User: The target is a gamma carbonic anhydrase family protein from Chloroflexota: MIRSLKGSTPIVHSSAYVSEAAYLIGEVEIGENSSIWPGAVLRGDTGKIVVGKNTNIQDNSVVHADNGAHIGDGVTLGHGVVCHARSVGANSLLGNGCTVNDGAEIGEGSIIASGAVVLEEVKIPPGSLVVGIPAKVLGPTTARHREMIQSTGEHYVQRGREYKAEGLE

The starting binder is a nanobody: QVQLQESGGGLVQAGGSLRLSCAASGSIDDFDVMGWYRQAPGKEREFVAAIAWEGGKFYRDSVKGRFTISRDNAKNTVYLQMNSLKPEDTAVYYCAAETFGGSEASAYWGQGTQVTVSS

Here is the predicted structure of the unmutated complex.
Amino acid sequence: MIRSLKGSTPIVHSSAYVSEAAYLIGEVEIGENSSIWPGAVLRGDTGKIVVGKNTNIQDNSVVHADNGAHIGDGVTLGHGVVCHARSVGANSLLGNGCTVNDGAEIGEGSIIASGAVVLEEVKIPPGSLVVGIPAKVLGPTTARHREMIQSTGEHYVQRGREYKAEGLE
Amino acid sequence: QVQLQESGGGLVQAGGSLRLSCAASGSIDDFDVMGWYRQAPGKEREFVAAIAWEGGKFYRDSVKGRFTISRDNAKNTVYLQMNSLKPEDTAVYYCAAETFGGSEASAYWGQGTQVTVSS
């Protein structure tokens, strides 16, 4: 479901997959090979939401931020993520069920663990493994982490192509 | 099911040493990162040290040179050697471990062990 608000219509790259059960409204841009899965909501009504390329926003995740959001390339938002981040740097992963509160900035190559809660305006340095409630840096992301993020992203690019070919938009 | 069990806490004089251990049991034996947090009364829980599966180590600045993290992957155990202890190191020390697969990044926590450094 793609809807206009006050003359702004989501712009979706022709190679991107957007589920028929996803809801995109207003100022939203979706980059090439990105995928938006069933039940996801991207609401661009209080600022522009930009999603880069090769990014997957999985089932039932929400992107909405008071001053817009920039989600970089190769990012994974897992299932049921609540994302109010100002920015999510490239090649990061937001684990299932985590919450990133308004104005937070997630440095590139970072992992927010499943169920973690990042507080408002927190700035997570690049390459950070972040856990807990409230979320704290446990340590750096490893080469294994970066490889797994890359393979997850590649998997979802391929799955998005498959779903698009089946007409599940 | 995963359980993390800390041991090695206690009371020690300033300038002394303690070695903390955290053994992980259950279905996971190859955690990507294991590490330590601490929480003093009235303060937020803070990062202390972490060690990656491949051996990379990371420390809070205030403990560099005094604390050493290590792990024995065969025993699924992480250690924290704490030397030159100061009263400000007094806290409950929590073991943490993380594993990653698919789109899930899971963190596990121990129950904590008390470290008390007296002057």

How does it sit on the target?

Reply: The calculation cannot place it reliably. All structures and outcomes here are predictions about the interface, untested by experiment. Residues are numbered sequentially along each chain, without an antibody numbering scheme.

User: What does D32K+F100I+S103T do to the binder?

Reply: The modelled interface is about the same. With these changes in CDR1 and CDR3, the nanobody still has no dependable placement, so there are no contacts to interpret. The starting design remains the reference, the best design so far, on which each round builds.

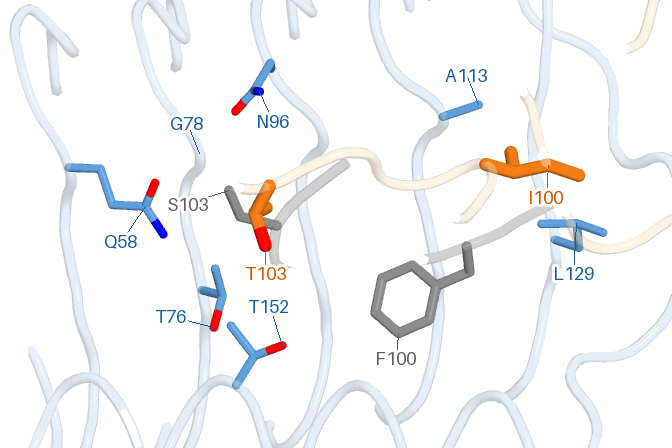
F100I and S103T are shown with target Gln58, Asn96 and Leu129, with old side chains gray, new ones orange and target residues blue. Each close-up shows one of several predicted models, with close polar atoms joined by dashes; the text counts only contacts that most of the models share.

User: What about F58Y+F100V?

Reply: The calculation strongly favors this pair, which becomes the reference. The binder now has a defined position: Tyr58 in CDR2 rests on target Pro140, and Val100 in CDR3 meets target Ile111 and His145. Valine may fit where phenylalanine is too bulky, though this round does not separate the changes.

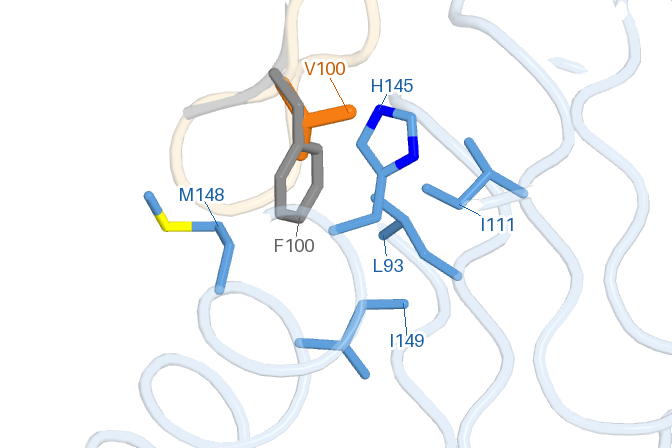
F100V is shown with target Leu93, Ile111, His145 and Met148.

User: How does V33S+A52D+W53S fare?

Reply: The modelled interface improves, and all three are kept. Binder Asp52 retains alanine's contact with target Thr142 and adds Arg144, whose positive charge plausibly suits an acid. Binder Ser53 only grazes that arginine, which tryptophan lay against, while Ser33 leaves target Leu129 to brush Thr142 and His145. Framework Phe47 also settles onto target Gly139 and Pro140, so the gain may reflect a wider rearrangement.

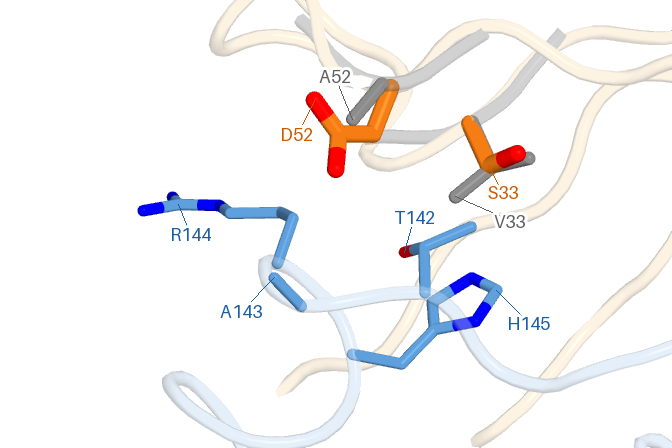
A52D and V33S are shown with target Thr142, Arg144 and His145, with the old binder laid onto the new pose.

User: And S53Q+E104N+A105H?

Reply: This set is strongly disfavored and is dropped. Binder Gln53 and Asn104 gain hydrogen bonds to target Arg144 and Ser114, respectively. Binder His105 reaches target Ile111, Ala113 and Leu129, but loses alanine's backbone hydrogen bonds to Ser114. That backbone pairing may matter more than the added contacts.

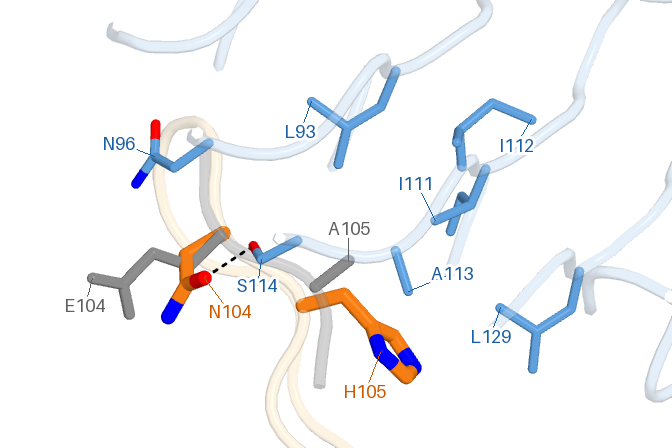
A105H and E104N appear beside target Ile111, Ala113, Ser114 and Leu129.

User: What happens with V100L+S103D+A105Y?

Reply: The modelled interface deteriorates, so the reference stands. Binder Leu100 adds contact with target Leu93. Binder Asp103 trades serine's side-chain hydrogen bonds to target Gln58 and Asn96 for one to His79. Tyrosine at binder position 105, like histidine, loses the backbone pairing with target Ser114. Either loss could be responsible.

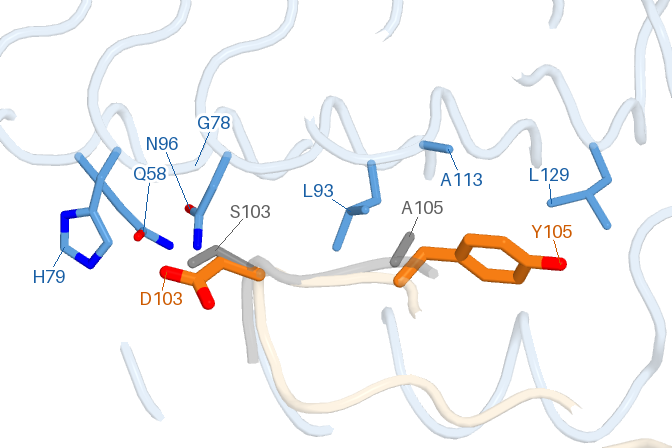
S103D and A105Y are shown with target Gln58, His79, Asn96 and Leu129.

User: What comes of V100Q+G102L+A105F?

Reply: It is disfavored by the calculation and set aside. Binder Gln100 exchanges packing against target His145 for a hydrogen bond to Arg144, and binder Leu102 adds packing with target Thr152, His155 and Tyr156. Binder Phe105 covers the target's hydrophobic patch around Ile111 while keeping the Ser114 bonds. However, the nanobody shifts, and its Asp32 loses a salt bridge to target Arg144, perhaps to accommodate the extra bulk.

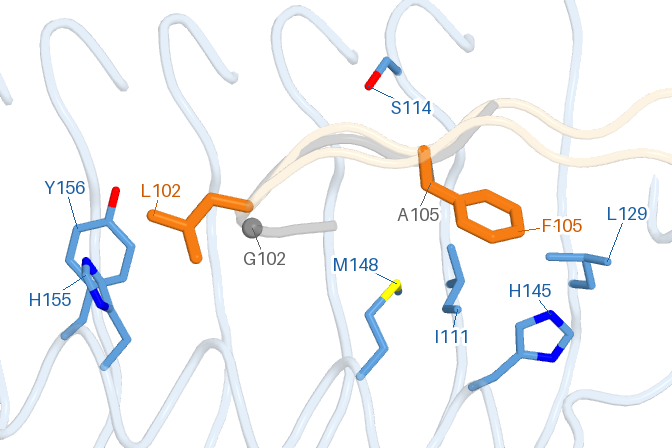
A105F and G102L appear with target Ile111, Ser114, His155 and Tyr156.

User: How about D52H+E54N+Y58F, all in CDR2?

Reply: The modelled interface deteriorates sharply, and none is kept. The binder can no longer be placed with confidence. In the reference, its Asp52 and Glu54 engage target Arg144, and its Tyr58 hydrogen-bonds to the backbone of target Ala143. Removing both acids and the hydroxyl together probably unseats this loop.

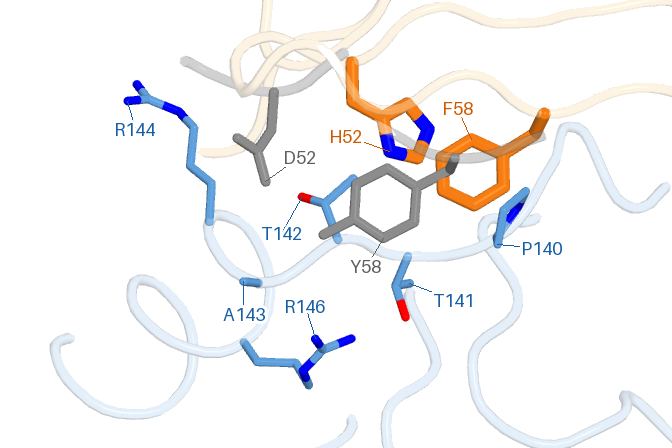
D52H and Y58F are shown with target Thr142, Ala143 and Arg144.

User: What does S33N do alone?

Reply: The calculation disfavors it, so Ser33 stays. Asparagine packs against and hydrogen-bonds to target Thr142 and His145, which serine only skims. Elsewhere, binder Glu54 loses its salt bridge to target Arg144, and binder Val100 leaves target Met148. The larger side chain may make its contacts at its neighbors' expense.

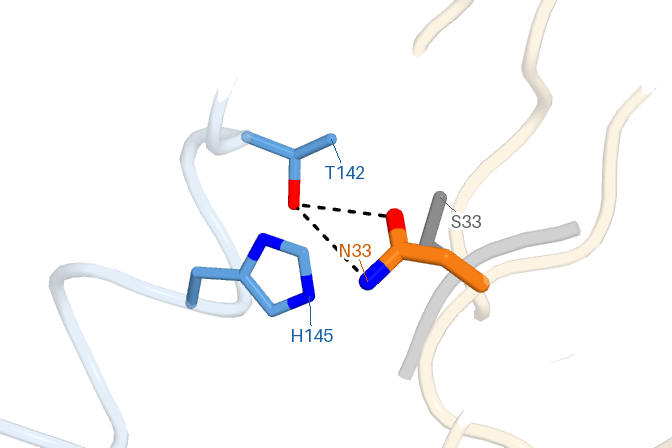
S33N appears beside target Thr142 and His145.

User: And D52Q alone?

Reply: It is heavily disfavored, and Asp52 is retained. Aspartate lies against target Thr142 and Arg144, whereas with glutamine the whole binder lacks a reliable position. This isolates position 52 as important, presumably for aspartate's charge, its shortness or both.

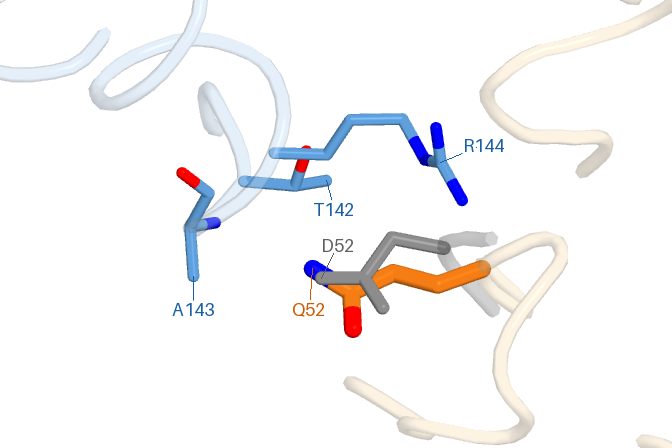
D52Q is shown with target Thr142, Ala143 and Arg144.

User: What about E98F in CDR3?

Reply: The modelled interface improves, giving a new reference. Phenylalanine keeps glutamate's contact with target Leu129 and adds Leu138, and a nonpolar ring likely suits these leucines better than a charge does. Hydrogen bonds also appear from binder Ser33 to target His145 and from binder Asp52 to the backbone of target Arg144.

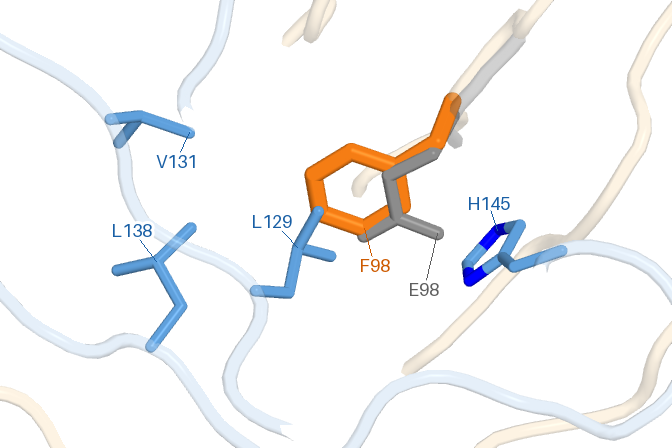
E98F appears with target Leu129, Val131, Leu138 and His145.

User: How does D32S+E104D+S106R compare?

Reply: It is favored by the calculation and carried forward. Binder Ser32 gives up aspartate's salt bridge with target Arg144 for a hydrogen bond to His145. Binder Asp104 keeps the bond to target Ser114 but loses that to Asn96, and position 106 makes no lasting contact before or after. These contacts do not clearly explain the gain.

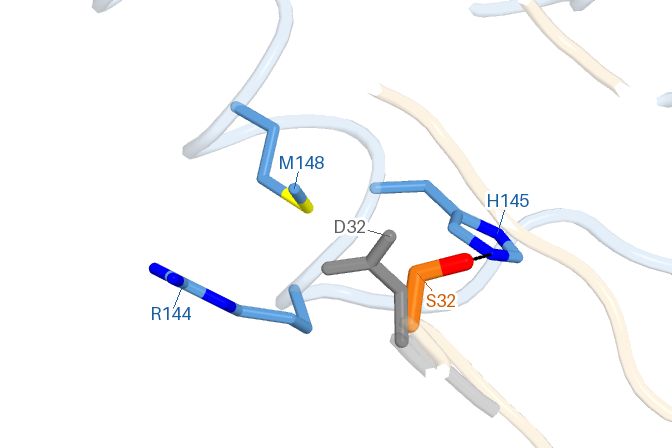
D32S is shown with target Arg144, His145 and Met148.

User: What follows from S33Q+F98W+A107Y?

Reply: The modelled interface deteriorates, leaving the reference as it is. Binder Gln33 replaces serine's hydrogen bond to target His145 with one to the Pro140 backbone. Binder Trp98 gains target Val131 and Leu138 but leaves Ile111 and His145, which phenylalanine touches in the current reference. Binder Tyr107 adds packing against target Ala113 and Val131. Enlarging all three may crowd the site.

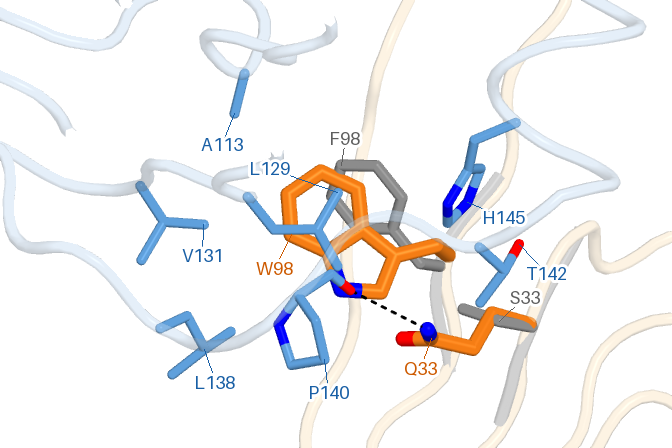
F98W and S33Q appear with target Leu129, Leu138, Pro140 and His145.

User: And E54D+V100L+A107V?

Reply: The calculation favors this set, and it becomes the reference. Binder Leu100 spans target Leu93, His145 and Met148, where valine reached only Met148. Binder Val107 sits against target Val131, which alanine hardly met. Fuller hydrophobic packing plausibly outweighs the losses: the salt bridge from binder position 54 to target Arg144, and the backbone bond from binder Gly102 to target Thr152.

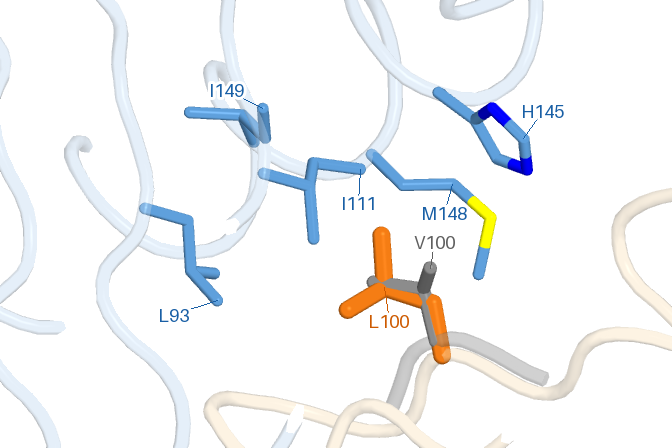
V100L is shown with target Leu93, His145 and Met148.

User: What does S53E+L100F do?

Reply: The modelled interface deteriorates greatly, and both are discarded. Binder Glu53 gains a salt bridge to target Arg144, and binder Phe100 extends to target Ile111 and Ile149. Yet binder Asp52 loses its bond to the arginine's backbone. The ring may overfill its pocket, or another acid may disturb an already acidic CDR2.

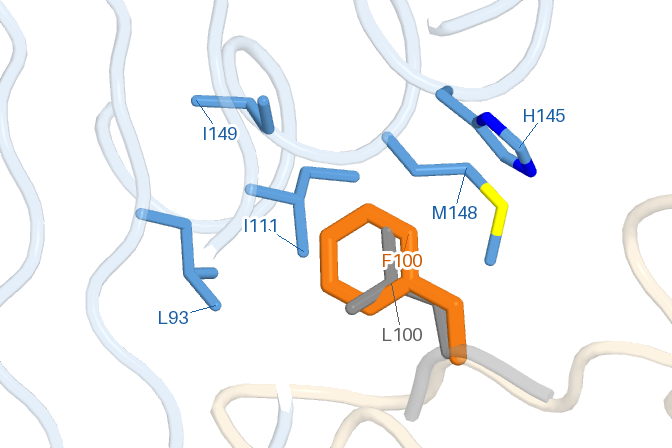
L100F appears with target Leu93, Ile111, Met148 and Ile149.

User: How about S32D+D52N+L100N?

Reply: This combination is strongly disfavored, so the reference holds. Binder Asp32 loses serine's hydrogen bond to target His145. Binder Asn52, now uncharged, bonds to target Thr142 instead of the Arg144 backbone. Binder Asn100 keeps only target Met148, as might be expected of a polar group in a largely nonpolar pocket. Any of these could contribute.

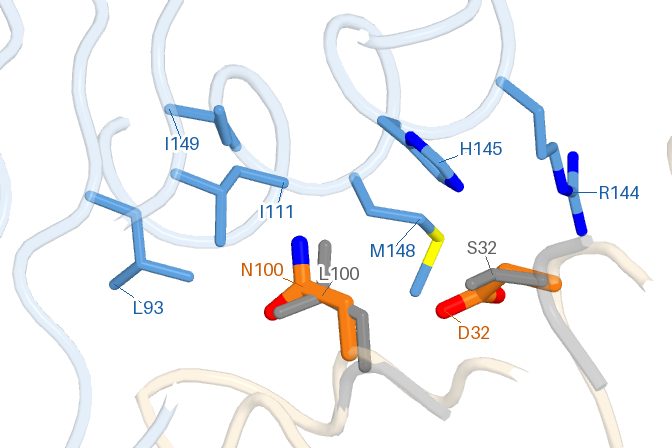
L100N and S32D are shown with target Leu93, Arg144, His145 and Met148.

User: What happens with S32F+S103D+D104G?

Reply: The modelled interface deteriorates by a wide margin, and nothing is adopted. Binder Phe32 leans on target Arg144 and Met148 but lacks the bond to His145. Binder Asp103 and Gly104 merely brush target Asn96 and Ser114, losing the hydrogen bonds to them and to Gln58. This stretch of CDR3 seems to lose its polar anchoring.

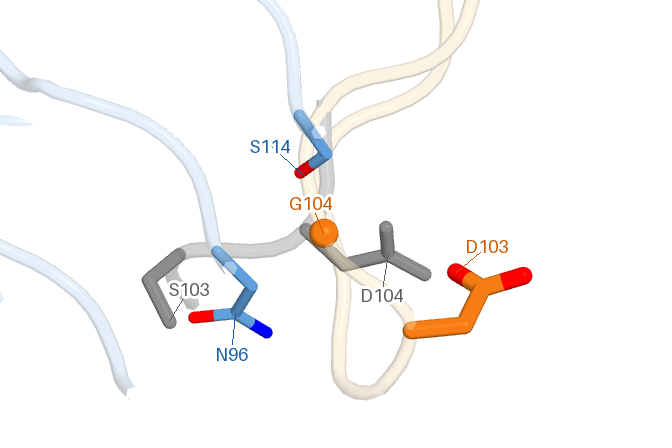
S103D and D104G appear with target Asn96 and Ser114, with the old binder laid onto the new pose.

User: What does S103T do by itself?

Reply: The calculation shows no real preference, so Ser103 stays. Threonine preserves the side-chain and backbone bonds to target Asn96. It loses target Gln58 but gains contact with Gly78 and a backbone bond to Ser114. Either small hydroxyl side chain appears to serve.

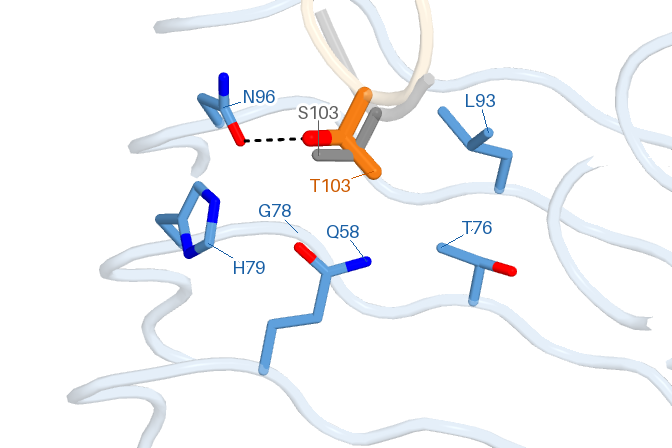
S103T is shown with target Gln58, Gly78 and Asn96.

User: And K57T+T99R+S103T?

Reply: The modelled interface comes out about level, and the reference is unchanged. Binder positions 57 and 99 have no persistent target contact before or after, which may explain their tolerance. Binder Thr103 behaves as it does alone, while Asp104 loses its bond to target Ser114 at little apparent cost.

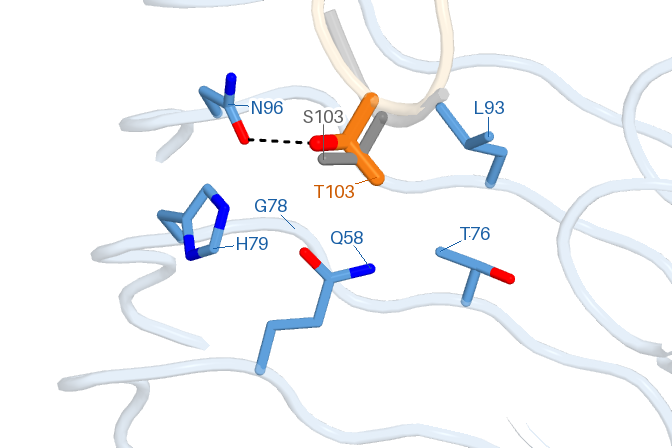
S103T appears beside target Gln58, Gly78, His79 and Asn96.

User: Which design is best overall?

Reply: The reference reached with E54D+V100L+A107V, which is strongly favored over the start and has a confidently predicted interface. In full it carries D32S+V33S+A52D+W53S+E54D+F58Y+E98F+F100L+E104D+S106R+A107V.

Its sequence is: QVQLQESGGGLVQAGGSLRLSCAASGSIDDFSSMGWYRQAPGKEREFVAAIDSDGGKYYRDSVKGRFTISRDNAKNTVYLQMNSLKPEDTAVYYCAAFTLGGSDARVYWGQGTQVTVSS

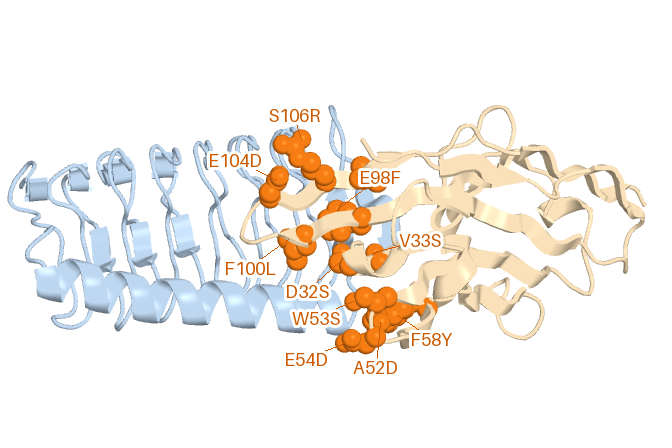
The whole final complex is shown with the target pale blue, the binder pale orange and side chains that differ from the start as orange spheres.

User: What does this target want from a binder?

Reply: The predictions favor short polar side chains against target Thr142 to His145, above all binder Asp52, with serines at 32 and 33. Binder Tyr58 bonds to the target backbone alongside them, while framework Tyr37, Phe47 and Trp109 cover target Leu138 to Pro140.

In CDR3, they favor hydrophobic residues of fitting size: Phe98 against target Ile111, Leu129 and His145, Leu100 against target Leu93 and Met148, and Val107 against target Val131. They also favor small residues where the backbones pair, with serine or threonine at 103 facing target Asn96 and alanine at 105 facing target Ser114.

Single changes argue against glutamine at binder position 52 and asparagine at 33. Combined changes suggest, less certainly, avoiding aromatic or polar residues at 100, aspartate at 103 and large rings at 105. Extra contacts tend to be disfavored when they displace existing ones that appear to hold the loops in place.